Engineer: What is the target, and where does the binder sit?

Analyst: It is a DUF7718 domain-containing protein from Natrialbaceae, possibly just one domain of it. The binder, an antibody Fv, covers the target's N-terminal strand, neighbouring loops and a helical surface. All structures and binding effects here are computed predictions, not measurements.

Engineer: Numbering runs sequentially along each chain, without an antibody scheme.

The target is: MKRSFELSEYAGRPYHLVIRGEPDLTDPDEFAVTVYYNDPERGSSIPVARIDTDHGQSHLDKLFLEDAPKEWMDIDLWDAVDYLIDHHPEYARKHRDLTER

The starting design is: VH: EVQLVESGGGLIQPGGSLRLSCAASGLSTIKWYMSWVRQAPGKGLEWVSVIAISGSTYYADSVKGRFTISRDNSKNTLYLQMNSLRAEDTAVYYCAREKFALDSWGQGTLVTVSS VL: DIQMTQSPSSLSASVGDRVTITCQASQDVSDRLNWYQQKPGKAPKLLIYDATSLLTGVPSRFSGSGSGTDFTFTISSLQPEDIATYYCQQDYDTPYTFGQGTRLEIK

A model of the two together, with the target as the first chain:
């Protein structure tokens, strides 16, 4: 099951949040929440951060950093969504600082 | 648990203005996609407006230019500013949260536009 | 705008009957089709989202099927508390639109 949401833009670049849940979003056994933007020049979606339940426990991946360690969390789907909504401006700013010097 | 409570409805003359409020319980509830849906007496449901997480707003054609949806995150409150009201705007107005679909609804507030 | 057409507009059935309501979209809406129940004097209540997914606490006698333009809502065994008006709604694209509703009565 998949749903997408518009987030606030940063410096003119729109960001999005996508939720995946199995078997559905009502009471998922597994989920992933990803913040991304679309790159029109490459025609691809570029992930910035994700919280997911891979490896049996929820964790945050800061995908805007190379080799960032997983940050383990005790968090459910909707709290993970709230967390990423609140932190995405910081992640977007840091990602642009690293990639658009 | 999410609870939504609308207020601000009442009797108003055509051409008048009214502001509806929707108070939400829960710190992050109003940050979500939030909609206004109306129902004229004895009629079906009509979607009116939505505000996205991004703050982008969308409107039904019947209300564009007259109604403005907004929110105040510090007060956890959604608003609908209704200007240039017409008799056909008479309805019960519901606020609703959109996570899956419109999964949480208030009980509604009646707006009557009559001479 | 995407128009939603429900059939029938009203329906009368006996307790225990299988009830079927259909909804047709004027354009492809993928699986973004939701079903709501509204009892007299009450706010609508979401039953089914994304054509087939039941919300927590919705009885298993309710089901939805379809994709694209043609959707079906089914009550497998009608109960007295299911007296209501039922609405389909697409949220594929704004403006979101509802069907005109189906009023369900018990014989």
């Amino acid at each position: 099951m998949k749903r997408s949401f518009e987030l606030s833009e940063y410096a003119g670049r729109p960001y999005h949040l996508v939720i995946r849940g199995e078997p559905d979003l009502t009471d998922p056994d597994e989920f992933a929440v990803t913040v991304y933007y679309n790159d029109p020049e490459r025609g691809s979606s570029i992930p910035v951060a994700r919280i997911d339940t891979d490896h049996g426990q929820s964790h945050l991946d800061k995908l805007f950093l190379e080799d960032a360690p997983k940050e383990w969390m005790d968090i459910d789907l909707w709290d993970a969504v709230d967390y990423l909504i609140d932190h995405h401006p910081e992640y977007a700013r840091k990602h642009r600082d690293l990639t658009e010097r | 648990e999410v609870q939504l409570v609308e207020s601000g409805g009442g009797l108003i003359q055509p051409g008048g203005s009214l502001r509806l409020s929707c108070a939400a319980s829960g710190l992050s509830t109003i940050k979500w996609y939030m909609s206004w849906v109306r129902q004229a007496p004895g009629k079906g449901l009509e979607w009116v407006s939505v505000i996205a997480i991004s703050g982008s707003t969308y409107y039904a054609d019947s209300v564009k230019g007259r109604f403005t949806i907004s929110r105040d995150n510090s007060k956890n409150t959604l608003y609908l500013q209704m200007n240039s009201l017409r008799a056909e705007d008479t309805a019960v107005y519901y606020c609703a949260r959109e996570k899956f679909a419109l999964d949480s609804w208030g009980q509604g507030t009646l707006v009557t536009v009559s001479s | 705008d995407i128009q939603m057409t429900q059939s029938p507009s009203s329906l009368s059935a006996s307790v225990g009957d299988r009830v079927t309501i259909t909804c047709q979209a004027s354009q492809d809406v993928s699986d973004r089709l939701n079903w709501y129940q509204q009892k007299p004097g009450k706010a609508p209540k979401l039953l089914i989202y994304d054509a087939t997914s039941l919300l927590t606490g919705v009885p298993s006698r309710f089901s939805g099927s379809g994709s694209g333009t043609d959707f079906t809502f089914t009550i497998s065994s009608l109960q007295p508390e299911d007296i209501a008006t039922y609405y389909c709604q697409q949220d594929y694209d704004t403006p979101y639109t509802f069907g005109q509703g189906t009023r369900l009565e018990i014989k």

What does heavy-chain p.Ser28Ala + p.Ile53Leu do?

Analyst: The pair is predicted to destabilize the complex, leaving no reliable pose. Ser28 in CDR-H1 hydrogen-bonds to the target's Asp82, while Ile53 in CDR-H2 rests against its Phe5, Leu7 and Ile85. Alanine lacks the hydroxyl and leucine branches differently, so either could be responsible. The starting design remains the best design so far.

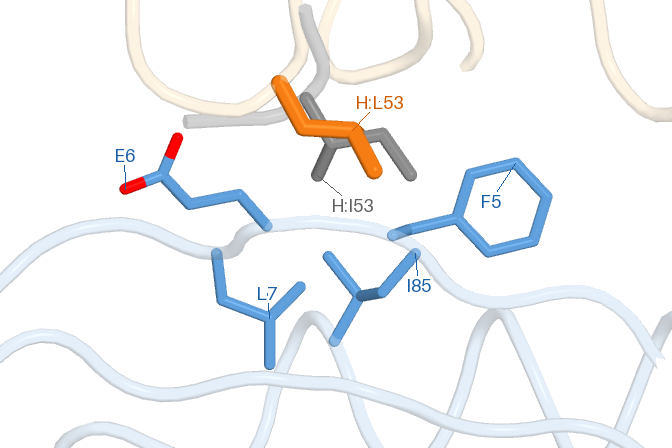
Heavy-chain p.Ile53Leu near Phe5, Leu7 and Ile85, with the old side chain gray, the new one orange and target residues blue. Dashes in these pictures mark polar contacts in a single prediction; the description keeps to bonds found in a majority of the models.

Engineer: And light-chain p.Leu55Ile?

Analyst: The modelled interaction gets weaker, and the binder's placement becomes uncertain. Leu55 in CDR-L2 only grazes the target's Thr26, too little contact to explain this result.

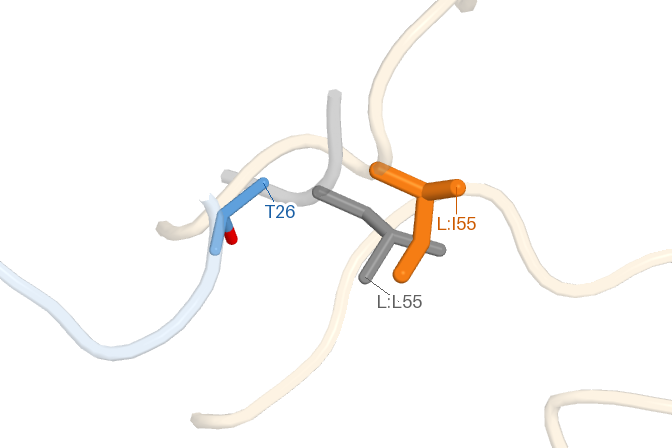
Light-chain p.Leu55Ile beside the target's Thr26.

Engineer: What about light-chain p.Leu55Gln + p.Thr56Ser?

Analyst: This is predicted to be harmful, with no trustworthy pose. Both original residues lie at the edge of the interface, brushing the target's Thr26. The mutations make that edge less hydrophobic, but the contacts offer no clear cause.

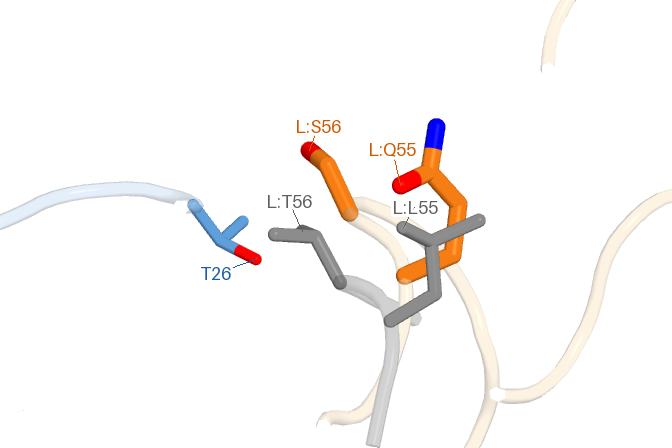
Light-chain p.Leu55Gln + p.Thr56Ser near the target's Thr26.

Engineer: How does heavy-chain p.Lys31Tyr + light-chain p.Asp91Tyr fare?

Analyst: It is predicted to destabilize the complex, and no dependable pose emerges. Lys31 in CDR-H1 forms a salt bridge with the target's Asp86, and Asp91 in CDR-L3 forms one with its Arg3. Neutral tyrosines can replace neither charge, a plausible cause, though the two effects cannot be separated.

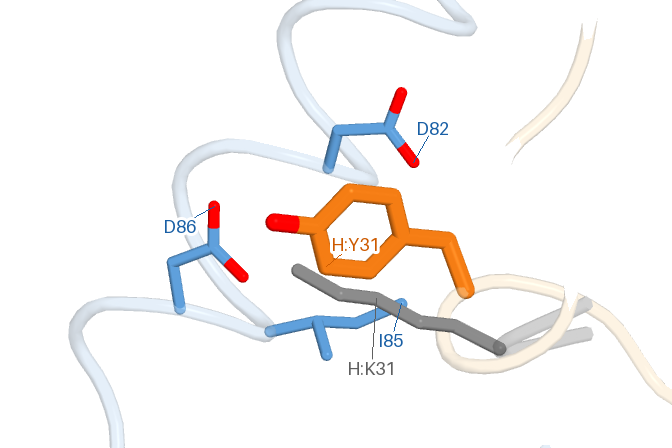
Heavy-chain p.Lys31Tyr, laid onto the earlier pose, near the target's Asp82, Ile85 and Asp86.

Engineer: Take heavy-chain p.Ser28Ala + light-chain p.Arg32Tyr.

Analyst: The modelled interaction gets weaker, with the pose in doubt. Arg32 in CDR-L1 sits close to the target's Arg3, so tyrosine might relieve repulsion, but alanine gives up the hydrogen bond to the target's Asp82. Both trials containing p.Ser28Ala do poorly, yet neither isolates it.

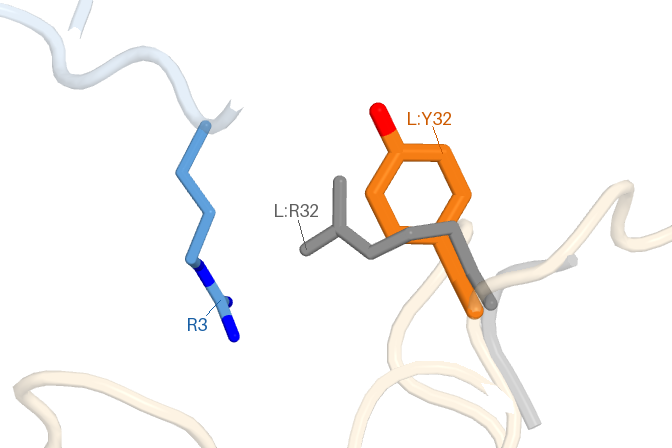
Light-chain p.Arg32Tyr beside the target's Arg3.

Engineer: What happens with light-chain p.Asp50Tyr?

Analyst: It is predicted to be harmless, with no real gain, and is not kept. Asp50 in CDR-L2 touches the target's Met1 and forms a salt bridge with Arg3. Tyrosine loses that bridge but lies against Met1 and Lys2, hydrogen-bonding to the Lys2 backbone. Heavy-chain Lys99 gains a backbone hydrogen bond to Arg3, while some contacts with the target's Thr26 disappear. The exchanges seem to cancel.

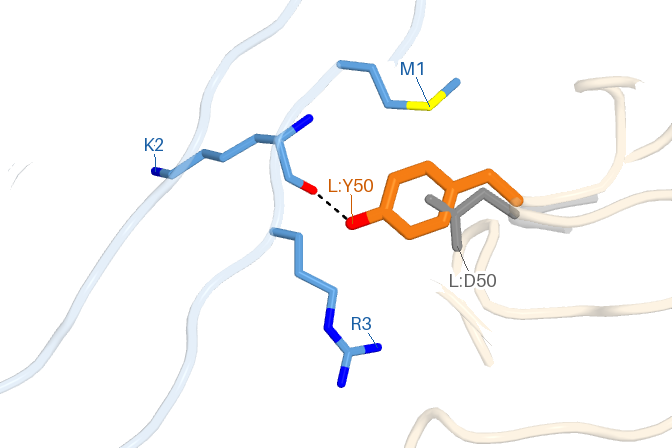
Light-chain p.Asp50Tyr with the target's Met1, Lys2 and Arg3.

Engineer: And heavy-chain p.Ile53Val?

Analyst: That mutation is predicted to be harmful, and the pose is no longer reliable. Valine keeps isoleucine's branching but is a carbon shorter, so it probably fills the target's hydrophobic patch of Phe5, Leu7 and Ile85 less well.

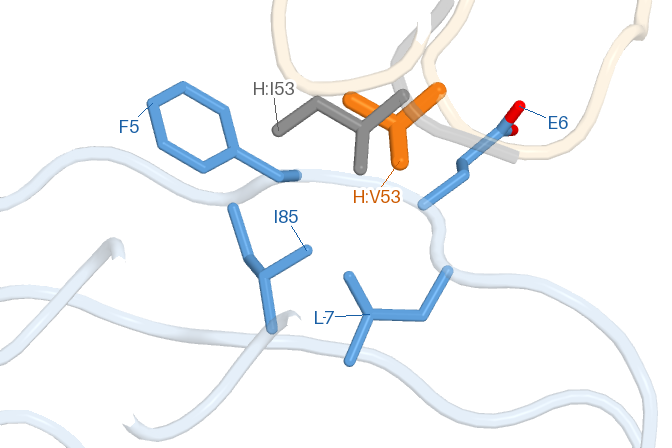
Heavy-chain p.Ile53Val facing the target's Phe5, Leu7 and Ile85.

Engineer: What comes of heavy-chain p.Ser54Arg + light-chain p.Leu55Ile?

Analyst: Together they are predicted to destabilize the complex, whose arrangement becomes uncertain. Ser54 in CDR-H2 nestles against the target's Glu6 and Leu7, with both a backbone-to-backbone and a further hydrogen bond to Glu6. Arginine may be too long there, but p.Leu55Ile does poorly alone, so arginine's share is unknown.

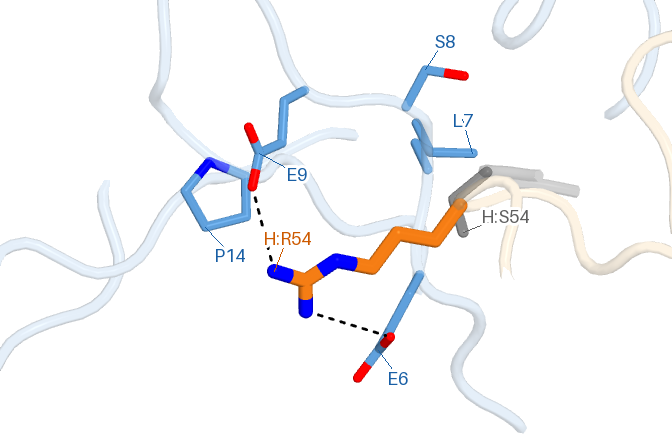
Heavy-chain p.Ser54Arg near the target's Glu6, Leu7, Ser8 and Glu9.

Engineer: How about heavy-chain p.Trp32Arg?

Analyst: The modelled interaction stays about as strong, so the starting design stands. Trp32 in CDR-H1 covers the target's Phe5, Trp78 and Val81. Arginine retains contact with Trp78, hydrogen-bonds to its backbone and adds a salt bridge to Asp82. Heavy-chain Ser28 and Lys31 pick up packing, while Ser54 loses a hydrogen bond to the target's Glu6. Polar contacts apparently compensate for lost hydrophobic ones.

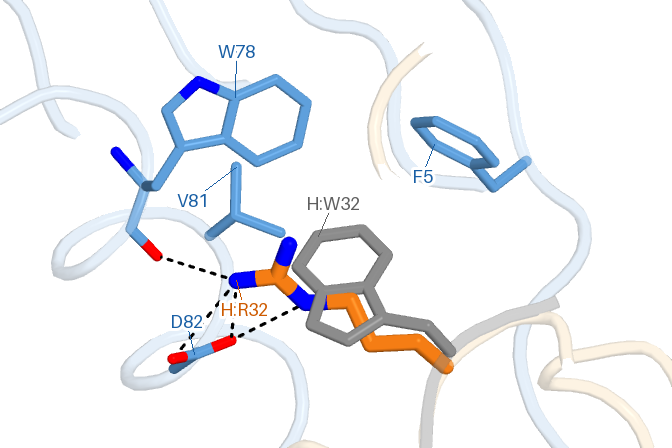
Heavy-chain p.Trp32Arg among the target's Phe5, Trp78, Val81 and Asp82.

Engineer: What does heavy-chain p.Lys99Leu + light-chain p.Leu55Phe give?

Analyst: A weaker modelled interaction, without a credible pose. Lys99 in CDR-H3 lies against the target's Trp78, an aromatic surface that can suit lysine's long, positively charged side chain. Leucine lacks that reach and charge, but the added bulk at light-chain position 55 could also matter.

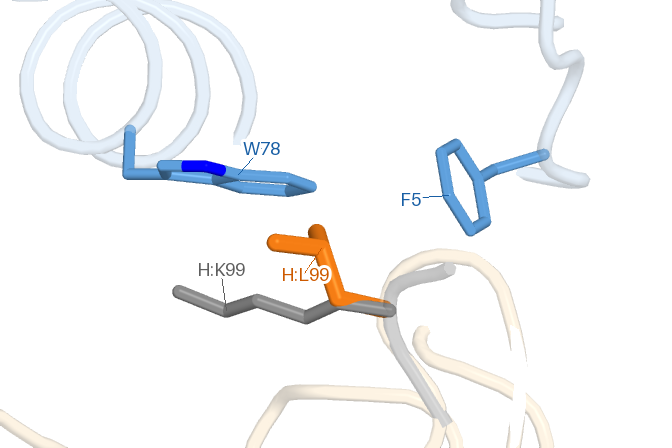
Heavy-chain p.Lys99Leu, laid onto the earlier pose, near the target's Phe5 and Trp78.

Engineer: And heavy-chain p.Lys31His + p.Ile53Asn?

Analyst: The combination is predicted to be harmful and cannot be placed with confidence. Histidine, shorter and mostly neutral, is a poor substitute in the salt bridge to the target's Asp86. Asparagine brings a polar amide to the hydrophobic patch that Ile53 occupies. Either could account for the result.

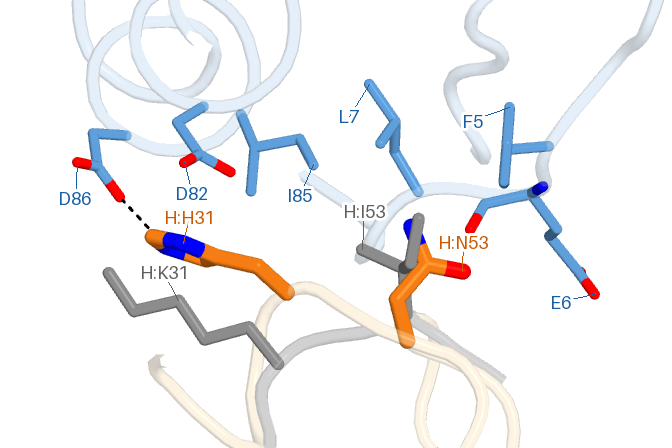
Heavy-chain p.Lys31His + p.Ile53Asn near the target's Phe5, Leu7, Ile85 and Asp86.

Engineer: Consider heavy-chain p.Ser54His + light-chain p.Leu54Phe.

Analyst: These are predicted to destabilize the complex, leaving its geometry unresolved. Histidine may crowd the spot where serine meets the target's Glu6. Leu54 in CDR-L2 hydrogen-bonds to the target's Thr26 through its backbone, which phenylalanine could preserve unless its ring shifts the loop. Neither is tested alone.

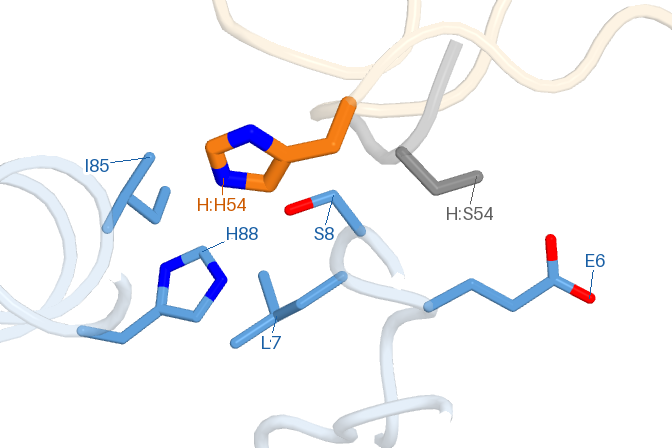
Heavy-chain p.Ser54His near the target's Glu6, Leu7, Ile85 and His88.

Engineer: What about heavy-chain p.Lys99Val + p.Ala101Glu?

Analyst: The modelled interaction gets weaker, and no convincing pose results. Valine has less reach toward the target's Trp78. Ala101 only skims its Arg3; glutamate could pair with that charge but needs more room. Either change might disturb CDR-H3.

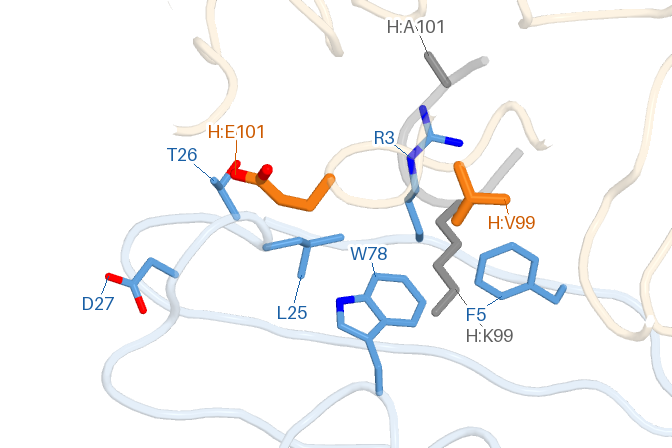
Heavy-chain p.Lys99Val + p.Ala101Glu, laid onto the earlier pose, near the target's Arg3, Leu25 and Trp78.

Engineer: And light-chain p.Asp91Trp?

Analyst: It is predicted to be harmful, with an uncertain pose. A bulky neutral ring replaces the salt bridge partner of the target's Arg3. Together with the earlier tyrosine variant, this suggests a need for negative charge, small size or both.

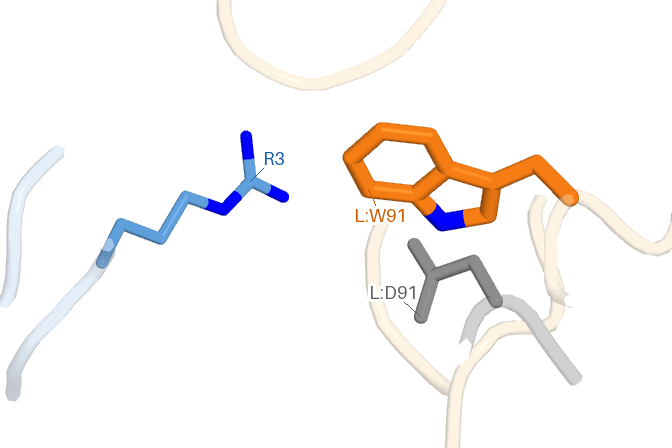
Light-chain p.Asp91Trp beside the target's Arg3.

Engineer: What does heavy-chain p.Phe100Tyr do?

Analyst: It is predicted to stabilize the complex and becomes the best design so far. Phe100 in CDR-H3 sits against the target's Leu25, Thr26 and Trp78, with a backbone hydrogen bond to Arg3. Tyrosine keeps all this and adds a hydrogen bond to Trp78, so the gain probably comes from adding a hydroxyl without sacrificing the ring. Heavy-chain Lys31 also reaches the target's Ile85, and the Lys99 backbone bonds to Arg3.

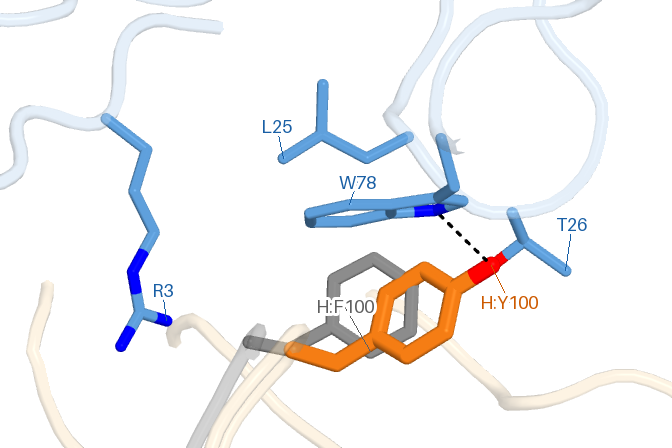
Heavy-chain p.Phe100Tyr with the target's Arg3, Leu25, Thr26 and Trp78.

Engineer: On that design, how does light-chain p.Leu55Asp fare?

Analyst: It is predicted to be harmless but no improvement, and is set aside. Aspartate, like leucine, hardly meets the target's Thr26. Heavy-chain Tyr33 and Tyr58 lose hydrogen bonds to the target's Glu6, and Glu98 loses a salt bridge to its Arg3. The contacts do not explain why aspartate is tolerated here when isoleucine does poorly in the starting design.

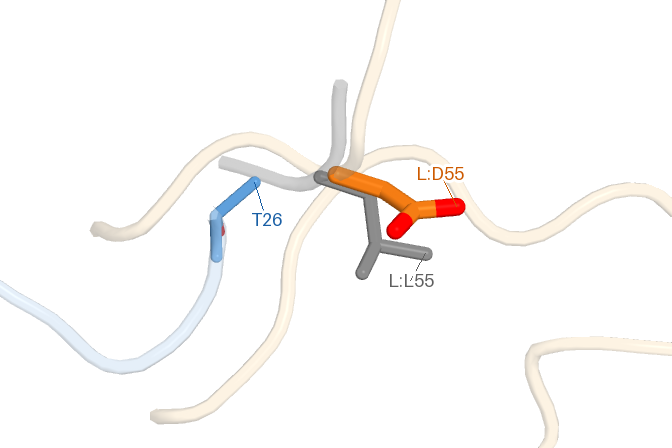
Light-chain p.Leu55Asp beside the target's Thr26.

Engineer: And heavy-chain p.Ala52Tyr + light-chain p.Asp50Gly?

Analyst: The modelled interaction gets much stronger, and both mutations join p.Phe100Tyr in the best design so far. Ala52 in CDR-H2 scarcely reaches the target's Glu6, whereas tyrosine packs against it. Asp50, by now only resting on the target's Met1, becomes a glycine that just brushes Met1 and Arg3. Light-chain Tyr49 gains contact with Met1, and Ser53 hydrogen-bonds to the target's Asp24. Heavy-chain Tyr58 loses its bond to Glu6, and Tyr100 loses its Arg3 bond and Thr26 contact. Filling one gap while making room elsewhere may seat the antibody better, but neither mutation can be credited alone.

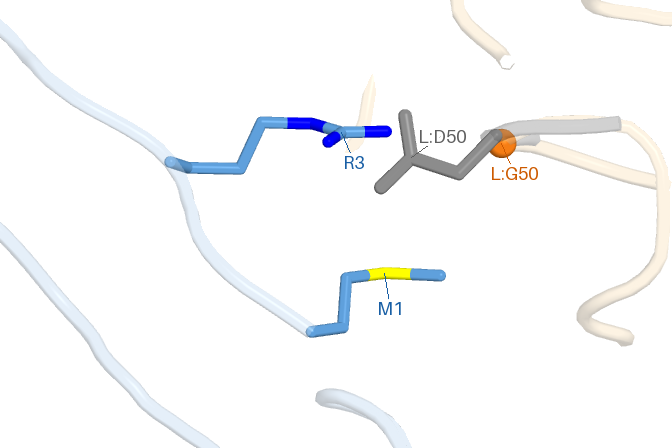
Light-chain p.Asp50Gly near the target's Met1 and Arg3.

Engineer: What about heavy-chain p.Tyr33Phe?

Analyst: It is predicted to destabilize the complex and is not kept. The CDR-H1 ring still meets the target's Phe5, but without the hydroxyl its hydrogen bond to the Glu6 backbone is gone. Heavy-chain Tyr52 loses contact with Glu6, and Lys31 with the target's Asp82 and Ile85, although Ser28 gains a bond to Asp82. The hydroxyl seems to hold this region in position.

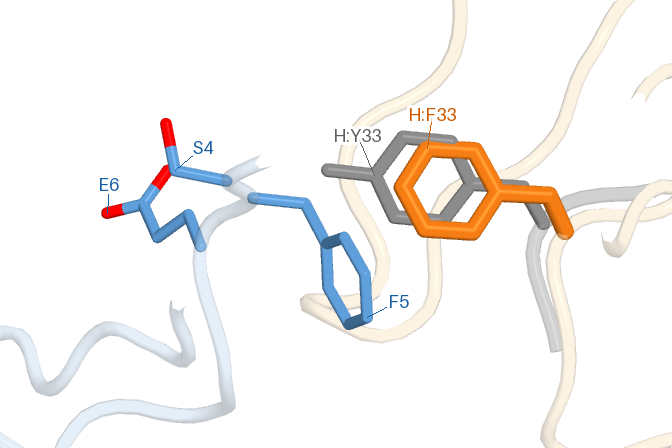
Heavy-chain p.Tyr33Phe beside the target's Ser4, Phe5 and Glu6.

Engineer: Which design is best overall?

Analyst: The one carrying heavy-chain p.Ala52Tyr + p.Phe100Tyr + light-chain p.Asp50Gly. Its modelled interaction is far stronger than the starting design's, and its interface is predicted with confidence.

Its sequence is: VH: EVQLVESGGGLIQPGGSLRLSCAASGLSTIKWYMSWVRQAPGKGLEWVSVIYISGSTYYADSVKGRFTISRDNSKNTLYLQMNSLRAEDTAVYYCAREKYALDSWGQGTLVTVSS VL: DIQMTQSPSSLSASVGDRVTITCQASQDVSDRLNWYQQKPGKAPKLLIYGATSLLTGVPSRFSGSGSGTDFTFTISSLQPEDIATYYCQQDYDTPYTFGQGTRLEIK

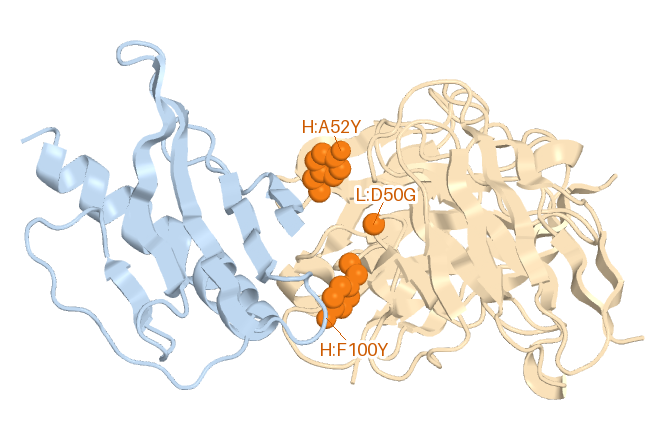
The whole final complex, with the target pale blue, the binder pale orange and side chains that differ from the start as orange spheres.

Engineer: So what does this target want from a binder?

Analyst: The predictions favor hydrophobic contact backed by well-placed hydrogen bonds. In the heavy chain, that means isoleucine at 53 against the target's Phe5, Leu7 and Ile85, and tyrosines at 33 and 100 that both pack and hydrogen-bond, to the target's Glu6 backbone and Trp78 respectively. Position 32 accepts tryptophan or arginine. Paired trials more tentatively support keeping Lys31 by the target's Asp82 and Asp86, Lys99 on its Trp78 and a small Ser54 at its Glu6.

In the light chain, Tyr49, Ser53 and the Leu54 backbone hold the target's loop from Asp24 to Thr26. Glycine at 50 is favored in combination with heavy-chain Tyr52.

The predictions argue against shortening heavy-chain Ile53, removing the heavy-chain Tyr33 hydroxyl, or replacing light-chain Asp91 with a large aromatic. They also advise caution at light-chain position 55, where even a conservative mutation can be costly despite minimal contact.